# Refining a minibinder against a Streptomyces copper-transporting ATPase

The target, a copper-transporting ATPase from Streptomyces (possibly a single domain of it): MVQVYGLKGTSRAHFVQAVSCELKSLPGVGDLQAGLPSGKVTVNSEQPLDRAAVAAAVDEGGYELLGGEAQ

The starting design, a 94-residue minibinder: SYLKFSLEKLSDDIFMLKFFVPDGDSLLEKFLKKVGIKESDYKAEESEKKNGYTIYTLFISEKVRDRIDDFLNENEATVTVDKNNNIFITVDLN

Predicted starting complex, target first:
Amino acid sequence: MVQVYGLKGTSRAHFVQAVSCELKSLPGVGDLQAGLPSGKVTVNSEQPLDRAAVAAAVDEGGYELLGGEAQ
Amino acid sequence: SYLKFSLEKLSDDIFMLKFFVPDGDSLLEKFLKKVGIKESDYKAEESEKKNGYTIYTLFISEKVRDRIDDFLNENEATVTVDKNNNIFITVDLN
């Protein structure tokens, strides 16, 4: 299943790499591709990713996830 | 024409680049020239010949990595992380 996430702000390769590695480490994530400078990250996973886990991984990479509302 | 390479952080100020260049192409030279990277900016290993392409390995500083990052953004590069955690960067040099 494919999910698309936006990274807030201008995306550079080394920041996108860090976020991508964190996202890749989430359970069930297969392939991942990110466009520059858009910061659009396409994730192929076995099942829908937990929103909170995605937000945490993006934060570990030094970014904020677009459209993140607190519950 | 597009260039495919990988980037790996080895330490705070050492980054390893591996370029996958089809035989007969001067894509690495074109890339270095377009970014403005001189021979003094990197250390190179002996190239590794494969069937149909050559792997070039360069070691660079963080400052040189930052210049490459700027170029990649200006040229709409793509970053891919596969199932084996391999990172590939593709950029059009046209």
């Amino acid at each position: 299943m494919v999910q698309v996430y936006g990274l807030k702000g201008t995306s550079r390769a080394h920041f996108v790499q860090a976020v991508s590695c964190e996202l890749k480490s989430l359970p069930g994530v297969g392939d991942l591709q990110a466009g520059l400078p858009s910061g659009k990250v396409t994730v192929n996973s076995e099942q829908p990713l937990d929103r909170a886990a995605v937000a945490a991984a993006v934060d570990e990479g030094g970014y904020e996830l677009l459209g993140g509302e607190a519950q | 024409s597009y260039l495919k390479f990988s980037l790996e952080k080895l330490s705070d100020d050492i980054f390893m680049l591996k370029f996958f260049v089809p035989d007969g192409d001067s894509l690495l030279e074109k890339f270095l020239k377009k970014v403005g990277i001189k021979e003094s900016d990197y250390k190179a290993e002996e190239s590794e010949k494969k069937n149909g392409y050559t792997i070039y390995t360069l070691f660079i500083s963080e400052k040189v990595r930052d210049r490459i990052d700027d170029f990649l953004n200006e040229n709409e590069a793509t970053v891919t992380v596969d199932k084996n955690n391999n990172i590939f960067i593709t950029v059009d040099l046209n």

The site on the target combined a helical face (A13, H14, V16, Q17, S20, C21 and K24), a strand running from G30 to G35, and loop residues S11, R12, L36 and P37. In the starting design, binder A77, V79 and V81 formed backbone hydrogen bonds with target L36, A34 and L32, while the binder's helix 2 met target S11, R12, H14 and P37.

All structures and binding outcomes here were computed, and none was tested by experiment.

## Round 1: L72I and E76T

Binder L72, in helix 2, grazed target A13 and L36, and loop residue E76 grazed target L36 and P37. In the double variant, the predicted bond with the target was weaker than in the starting design. The complex could not be modelled reliably, leaving the cause unclear, and both changes were dropped.

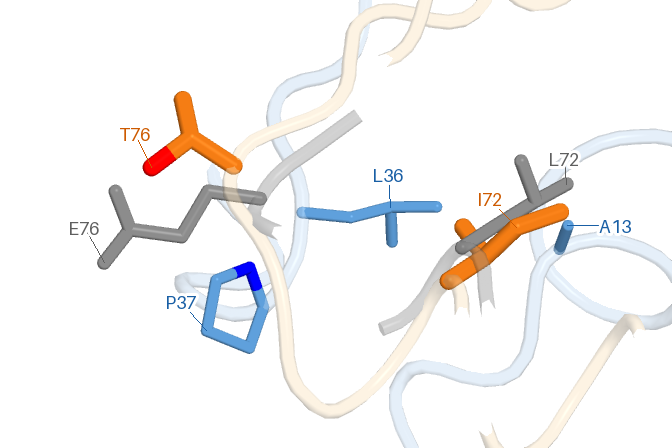
L72I and E76T near target A13, L36 and P37, with old side chains in gray, new ones in orange and target residues in blue. Here and below, any dashes link polar atoms that lie close in one sampled model; the text counts only contacts that most of the models share.

## Round 2: K18I

Binder K18, in strand 2, had no lasting contact with the target. The K18I mutant was expected to bind more avidly than the starting design, and it became the best design so far. Isoleucine made no lasting contact either, so the interface did not explain the gain. Its preference for strands may have steadied the binder's own sheet.

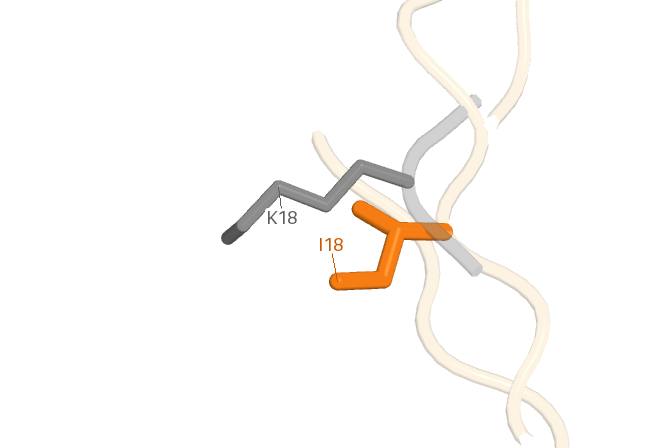
K18I, with no target residue close enough to be drawn.

## Round 3: V81Y and K83Y

Binder V81, in strand 5, rested against target S20, K24 and L32 and paired with the L32 backbone. Loop residue K83 brushed target K24, G30 and D31. Our model suggested that the two tyrosines greatly hindered recognition of the target. No trustworthy placement emerged, and both were discarded. A large ring at 81 may have crowded the strand pairing, though K83Y could also have been responsible.

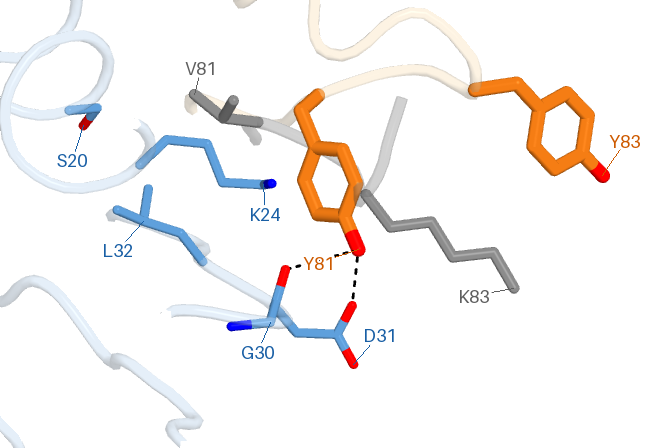
V81Y and K83Y near target S20, K24, G30, D31 and L32.

## Round 4: L7I and K83S

Binder L7, in strand 1, only skimmed target Q17, while K83 lay at the fringe of the site. In this variant, the predicted bond was about as strong as in the best design so far. I7 leaned on target H14 and made a backbone hydrogen bond to Q17, and S83 kept no regular contact. Binder D69 gained a hydrogen bond to the target's A13 backbone, but binder T78 left target Q33. These shifts may have cancelled out, and neither change was kept.

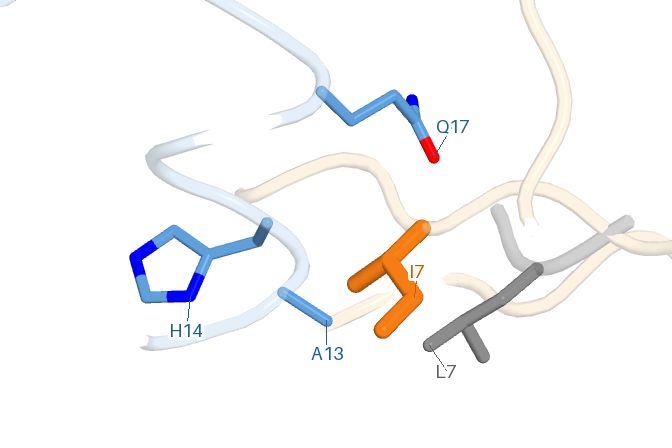
L7I near target A13, H14 and Q17.

## Round 5: D69S and A77K

Binder D69, in helix 2, hydrogen-bonded to target H14, and loop residue A77 paired its backbone with that of target L36. The mutant was expected to bind far less avidly than the best design so far. Its position on the target was uncertain, and it was set aside. Shortening the aspartate could have broken a polar link, or the long lysine could have disturbed the backbone pairing.

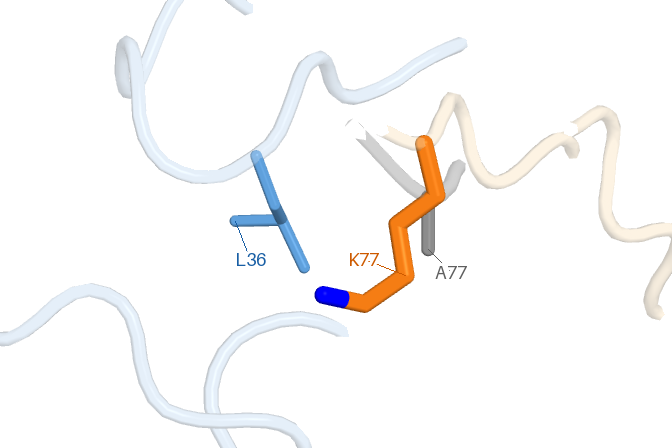
A77K beside target L36.

## Round 6: I89H

Binder I89, in strand 6, made glancing contact with target A13. Our model suggested that I89H left recognition essentially unaffected. Histidine, whose ring can donate or accept hydrogen bonds, formed one with target Q17, and binder D69 settled against target A13 and H14. The added contacts brought no clear benefit, so isoleucine stayed.

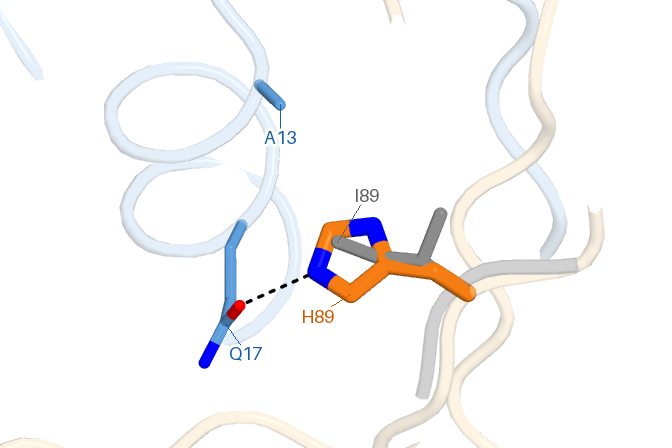
I89H near target A13 and Q17.

## Round 7: R65M and I87T

Binder R65, in helix 2, lay against target H14, and I87, in strand 6, lay against target Q17 and C21. In the double variant, the predicted bond was far stronger than in the best design so far, and both changes were carried forward.

M65 no longer held contact with the target, and T87 retained only Q17. Binder L7 now met target A13 and H14, and binder F15 also met H14. Meanwhile, binder D69 lost its hydrogen bond to target H14, and binder D70 its salt bridge to target R12. Removing a positive charge near R12, or placing a smaller, polar residue against Q17, may have let the binder seat differently. Neither change was tested alone.

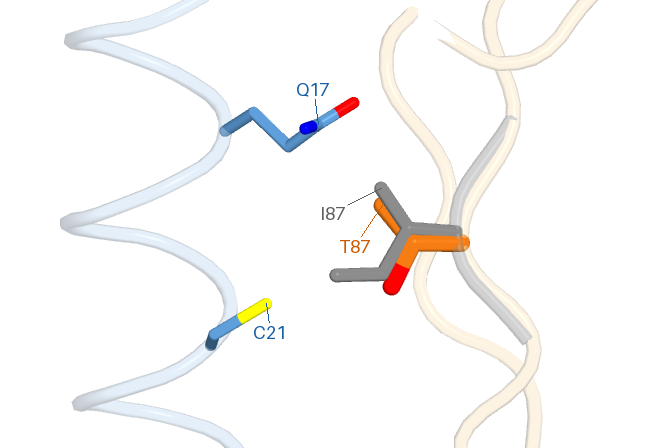
I87T near target Q17 and C21.

## Round 8: N51D and T78V

Binder N51 sat in a loop with no regular target contact, and T78, in strand 5, rested on target Q33. The mutant was expected to bind much as the best design so far did. D51 stayed clear of the target, and V78 preserved the Q33 contact. Valine closely matches threonine in shape, which suggested that the hydroxyl mattered little here. Neither change was adopted.

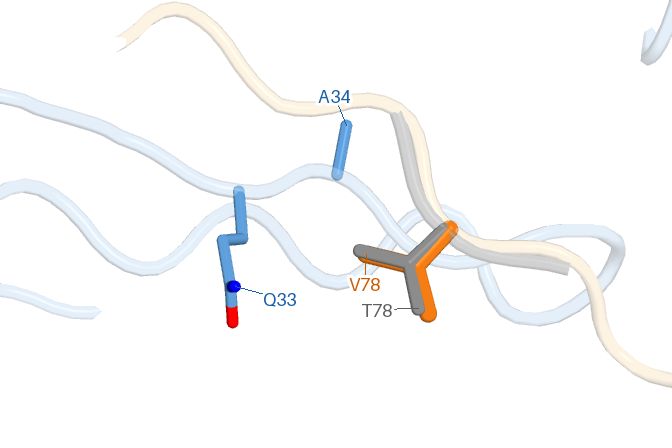
T78V near target Q33 and A34.

## Round 9: E76D and I89L

Binder E76 brushed target L36 and P37, and I89 brushed target A13 and Q17. Our model suggested that the pair made little difference to recognition. D76 kept the same faint contacts, and L89 added only a light touch on target L36. Both swaps preserved side-chain chemistry at loosely engaged positions, a plausible reason for the tie. Neither was retained.

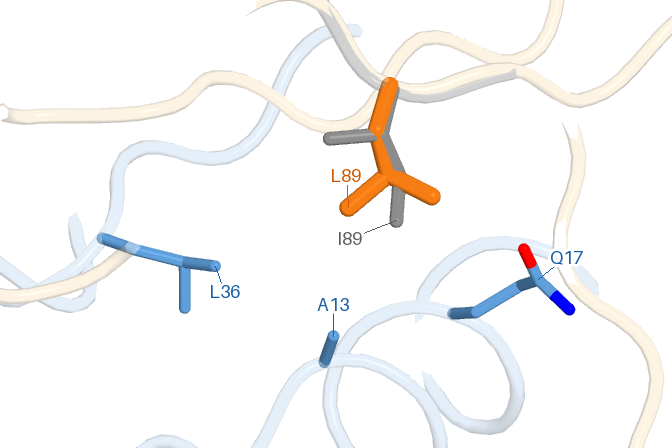
I89L near target A13, Q17 and L36.

## Round 10: L7F and A77R

Binder L7 now nestled against target A13 and H14, with a backbone hydrogen bond to Q17, while A77 still paired with target L36. In this variant, the predicted bond was far weaker than in the best design so far. No dependable complex was obtained, and both changes were rejected. Phenylalanine may have been too bulky at 7. Alternatively, as in round 5, a long, positive residue at 77 may have fitted poorly near target R12 and L36.

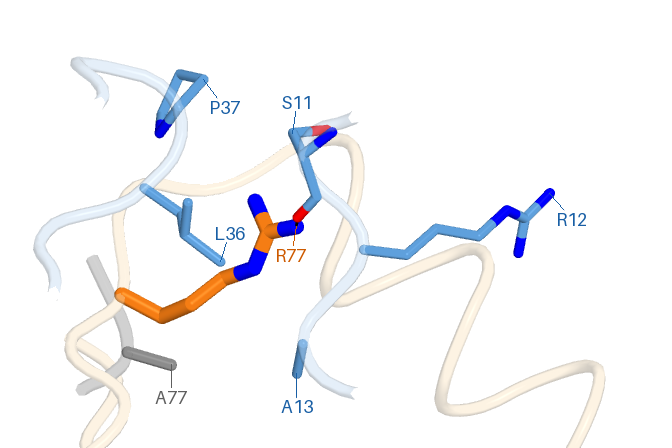
A77R near target S11, R12, A13, L36 and P37.

## Round 11: D66E and L72A

In the binder's helix 2, D66 formed a salt bridge with target R12, and L72 skimmed target A13 and L36. The mutant was expected to bind about as avidly as the best design so far. The longer E66 only grazed R12, and A72 only grazed L36. Neither the salt bridge nor the leucine's bulk appeared essential, but the changes were not kept.

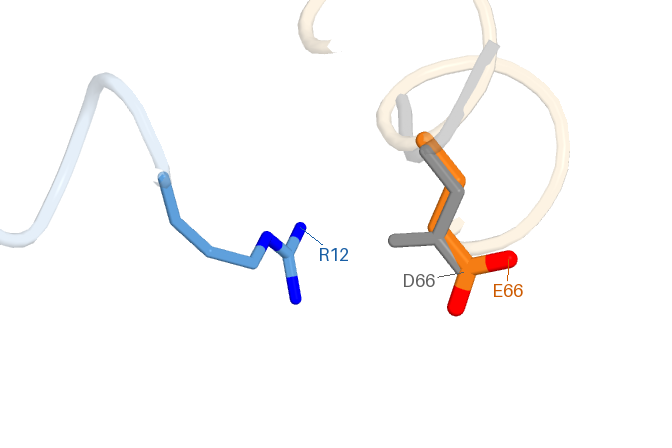
D66E beside target R12.

## Round 12: N85D

Binder N85, in strand 6, rested against target K24 and hydrogen-bonded to it. Our model suggested that N85D had no appreciable effect on recognition. Aspartate formed a salt bridge with the lysine, but the cost of pulling charged groups away from water may have offset the attraction. Asparagine remained.

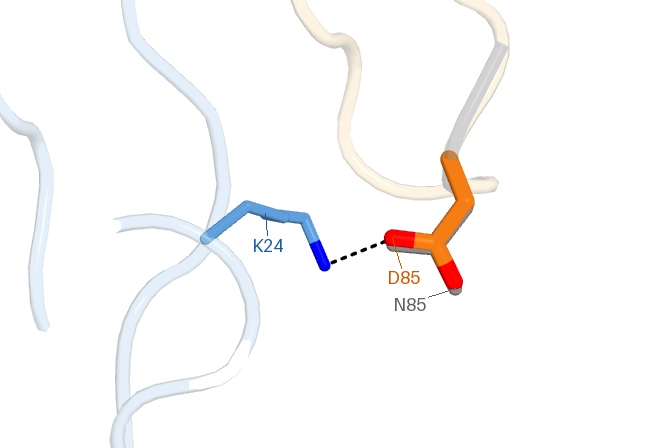
N85D beside target K24.

## Round 13: L72Y and T80F

Binder L72 lightly touched target A13 and L36, and T80, in strand 5, lay against target Q33. In the double variant, the predicted bond was weaker than in the best design so far, and it was dropped.

Y72 pressed against target L36, and F80 met target D31. Binder V79 gained contact with target A13 and L36, and binder D82 made a backbone hydrogen bond to target K24. However, binder L7 lost its hydrogen bond to target Q17, and binder N73 lost both the target's S11 backbone and P37. One or both rings probably shifted the binder, gaining contacts at the expense of better ones.

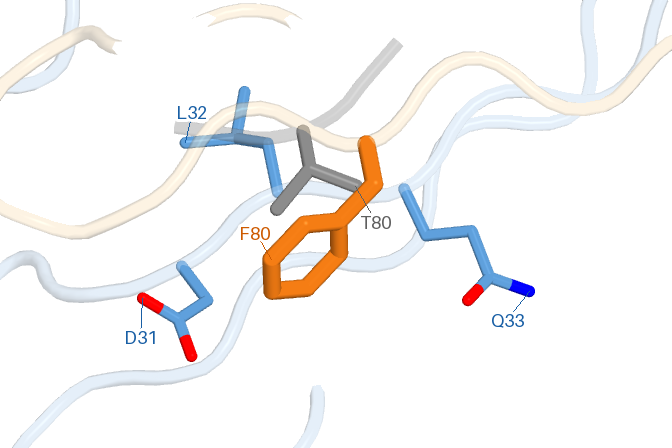
T80F near target D31, L32 and Q33.

## Round 14: V81I and I89H

Binder V81 sat against target S20, K24 and L32 while pairing with the L32 backbone, and I89 skimmed target A13 and Q17. The mutant was expected to bind more avidly than the best design so far, and both changes were carried forward.

I81 preserved valine's contacts and also reached target C21. H89 rested on target A13 and hydrogen-bonded to Q17. Binder N73 gained a hydrogen bond to target S11 and contact with L36. Binder T80 traded its packing with target Q33 for a hydrogen bond, and binder N85 stopped leaning on target K24.

Isoleucine's extra carbon plausibly filled space beside the target helix. I89H alone had been neutral in round 6, but on an earlier design, so either change or both could have contributed.

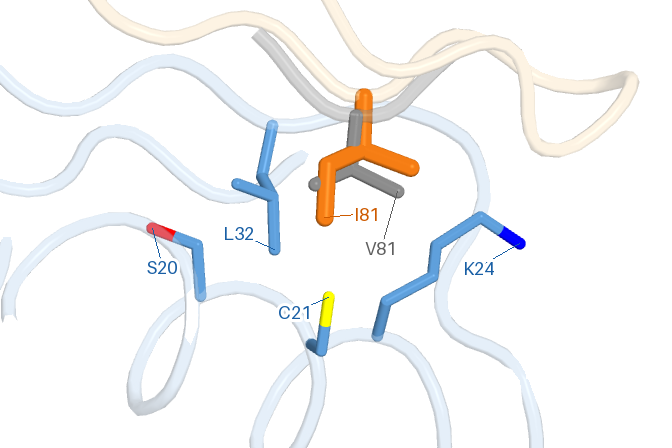
V81I near target S20, C21, K24 and L32.

## Round 15: I81M

Binder I81 lay among target S20, C21, K24 and L32. Our model suggested that I81M severely hindered recognition, and isoleucine was retained.

Methionine kept the backbone pairing, but its side chain left target L32 and reached Q17. Binder K83 gained a backbone hydrogen bond to target D31, while binder V79 lost target Q17 and binder N73 lost its new links to target S11 and L36. The position seemed to favor the compact, beta-branched shape of valine or isoleucine over a longer side chain, consistent with the tyrosine variant in round 3.

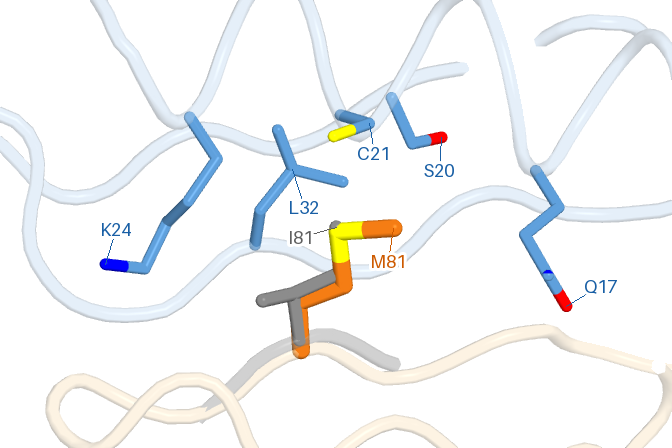
I81M near target Q17, S20, C21, K24 and L32.

## Round 16: M16K and H89I

Binder M16, in strand 2, made no persistent target contact, while H89 touched target A13 and hydrogen-bonded to Q17. In this variant, the predicted bond was weaker than in the best design so far, so neither change was kept.

K16 stayed off the target, and I89 merely brushed A13 and Q17. Binder K9 gained target H14, binder N73 lost target L36, and binder T80 went back to resting on target Q33 without a hydrogen bond. Histidine may have been useful in this setting, though lysine at 16 could also have unsettled the binder's fold.

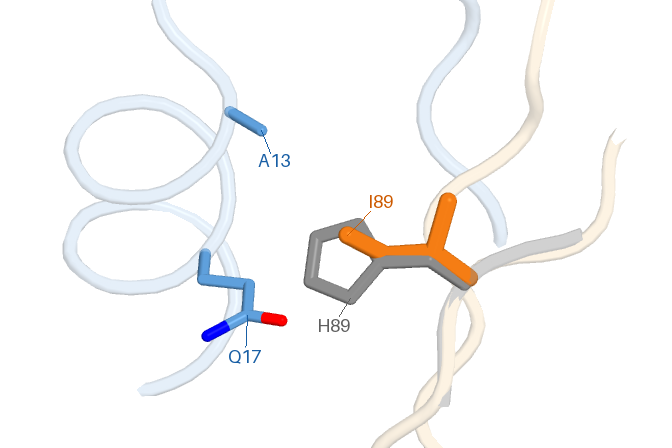
H89I near target A13 and Q17.

## Round 17: E62L and A77S

Binder E62, in helix 2, had no consistent target contact, and A77 paired with the backbone of target L36. The mutant was expected to bind much like the best design so far. L62 grazed target R12, S77 preserved the pairing, and binder T80 regained packing against target Q33. Serine's small size probably let it fit where the lysine and arginine variants had fared badly. Neither change was adopted.

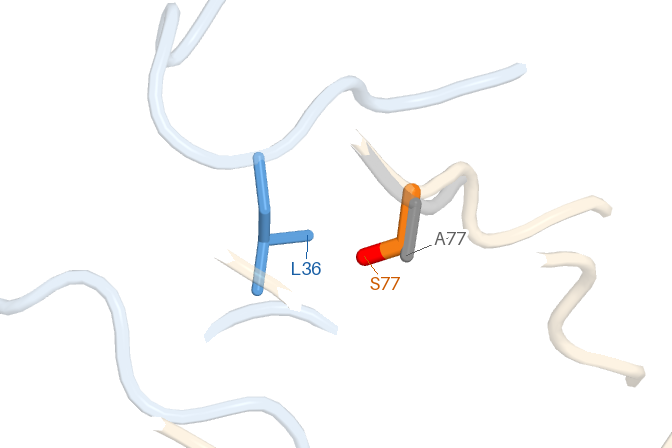
A77S beside target L36.

## Round 18: F15L

Binder F15, in strand 2, lay against target H14. Our model suggested that F15L hindered recognition, and phenylalanine stayed. Leucine did not maintain contact with the target, and although binder K9 moved against H14, binder N73 lost target L36. The aromatic ring probably offered the histidine a reach and a flat surface that leucine lacked.

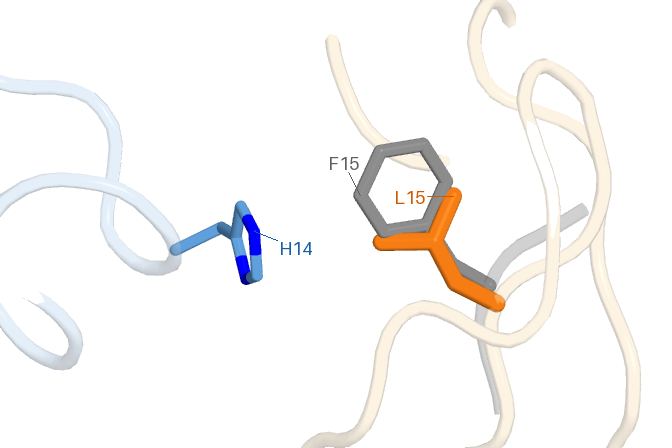
F15L near target H14.

## Round 19: E76D

Binder E76 still made only faint contact with target L36 and P37. In the E76D variant, the predicted bond was about as strong as in the best design so far. Aspartate touched the same residues just as lightly, suggesting that the length of this acidic side chain mattered little. Glutamate was kept.

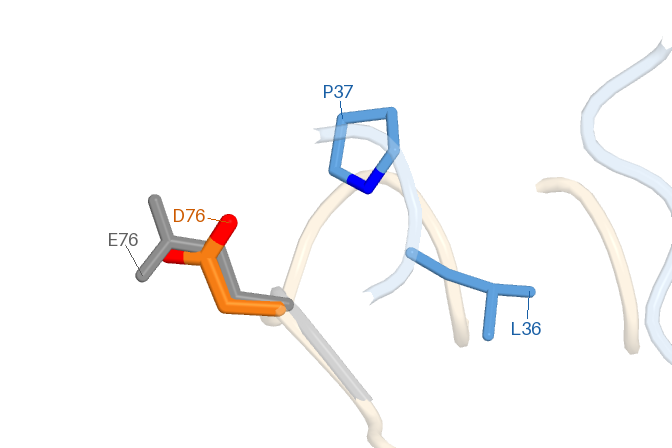
E76D near target L36 and P37.

## The final design

The best design overall came from round 14 and carried K18I, R65M, V81I, I87T and I89H. It was predicted to bind far better than the starting design, with a confidently modelled interface.

Its sequence: SYLKFSLEKLSDDIFMLIFFVPDGDSLLEKFLKKVGIKESDYKAEESEKKNGYTIYTLFISEKVMDRIDDFLNENEATVTIDKNNNTFHTVDLN

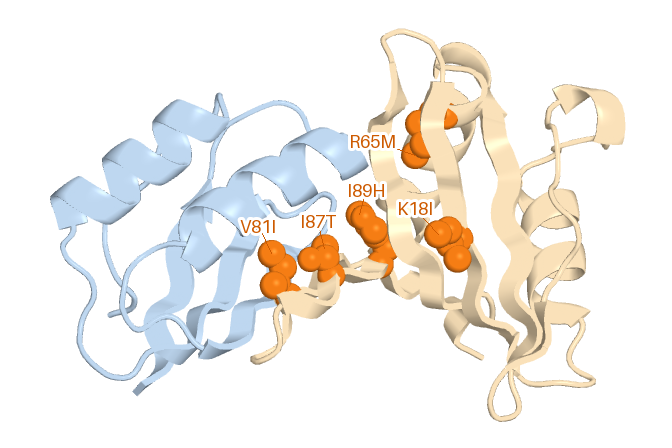
The whole final complex, with the target in pale blue, the binder in pale orange and side chains that differ from the start as orange spheres.

## What this target wants from a binder

The predictions favored a binder strand paired with the target's, through backbone hydrogen bonds from binder 77, 79 and 81 to target L36, A34 and L32. Position 81 suited a beta-branched hydrophobic residue, with isoleucine reaching target S20, C21, K24 and L32. Position 77 suited a small residue such as alanine or serine.

Against the target helix, the favored design placed aromatic F15 on target H14, L7 on target A13 and H14, and polar T87 and H89 on target Q17. The gains involving T87 and H89 came alongside R65M and V81I, respectively, so their individual shares remained unknown. Isoleucine at binder 18 helped without steady contact.

Polar side chains completed the modelled interface: binder D66 and D69 met target R12, binder N73 met target S11, binder T80 met target Q33, and binder N85 met target K24. The salt bridge from 66 appeared dispensable, and creating one at 85 brought no predicted gain.

The clearest changes to avoid were methionine at 81 and leucine at 15, each of which weakened predicted binding on its own. The predictions also disfavored variants with long, positive residues at 77 or new aromatic rings at 7, 72, 80, 81 or 83, although those changes were only tested in pairs.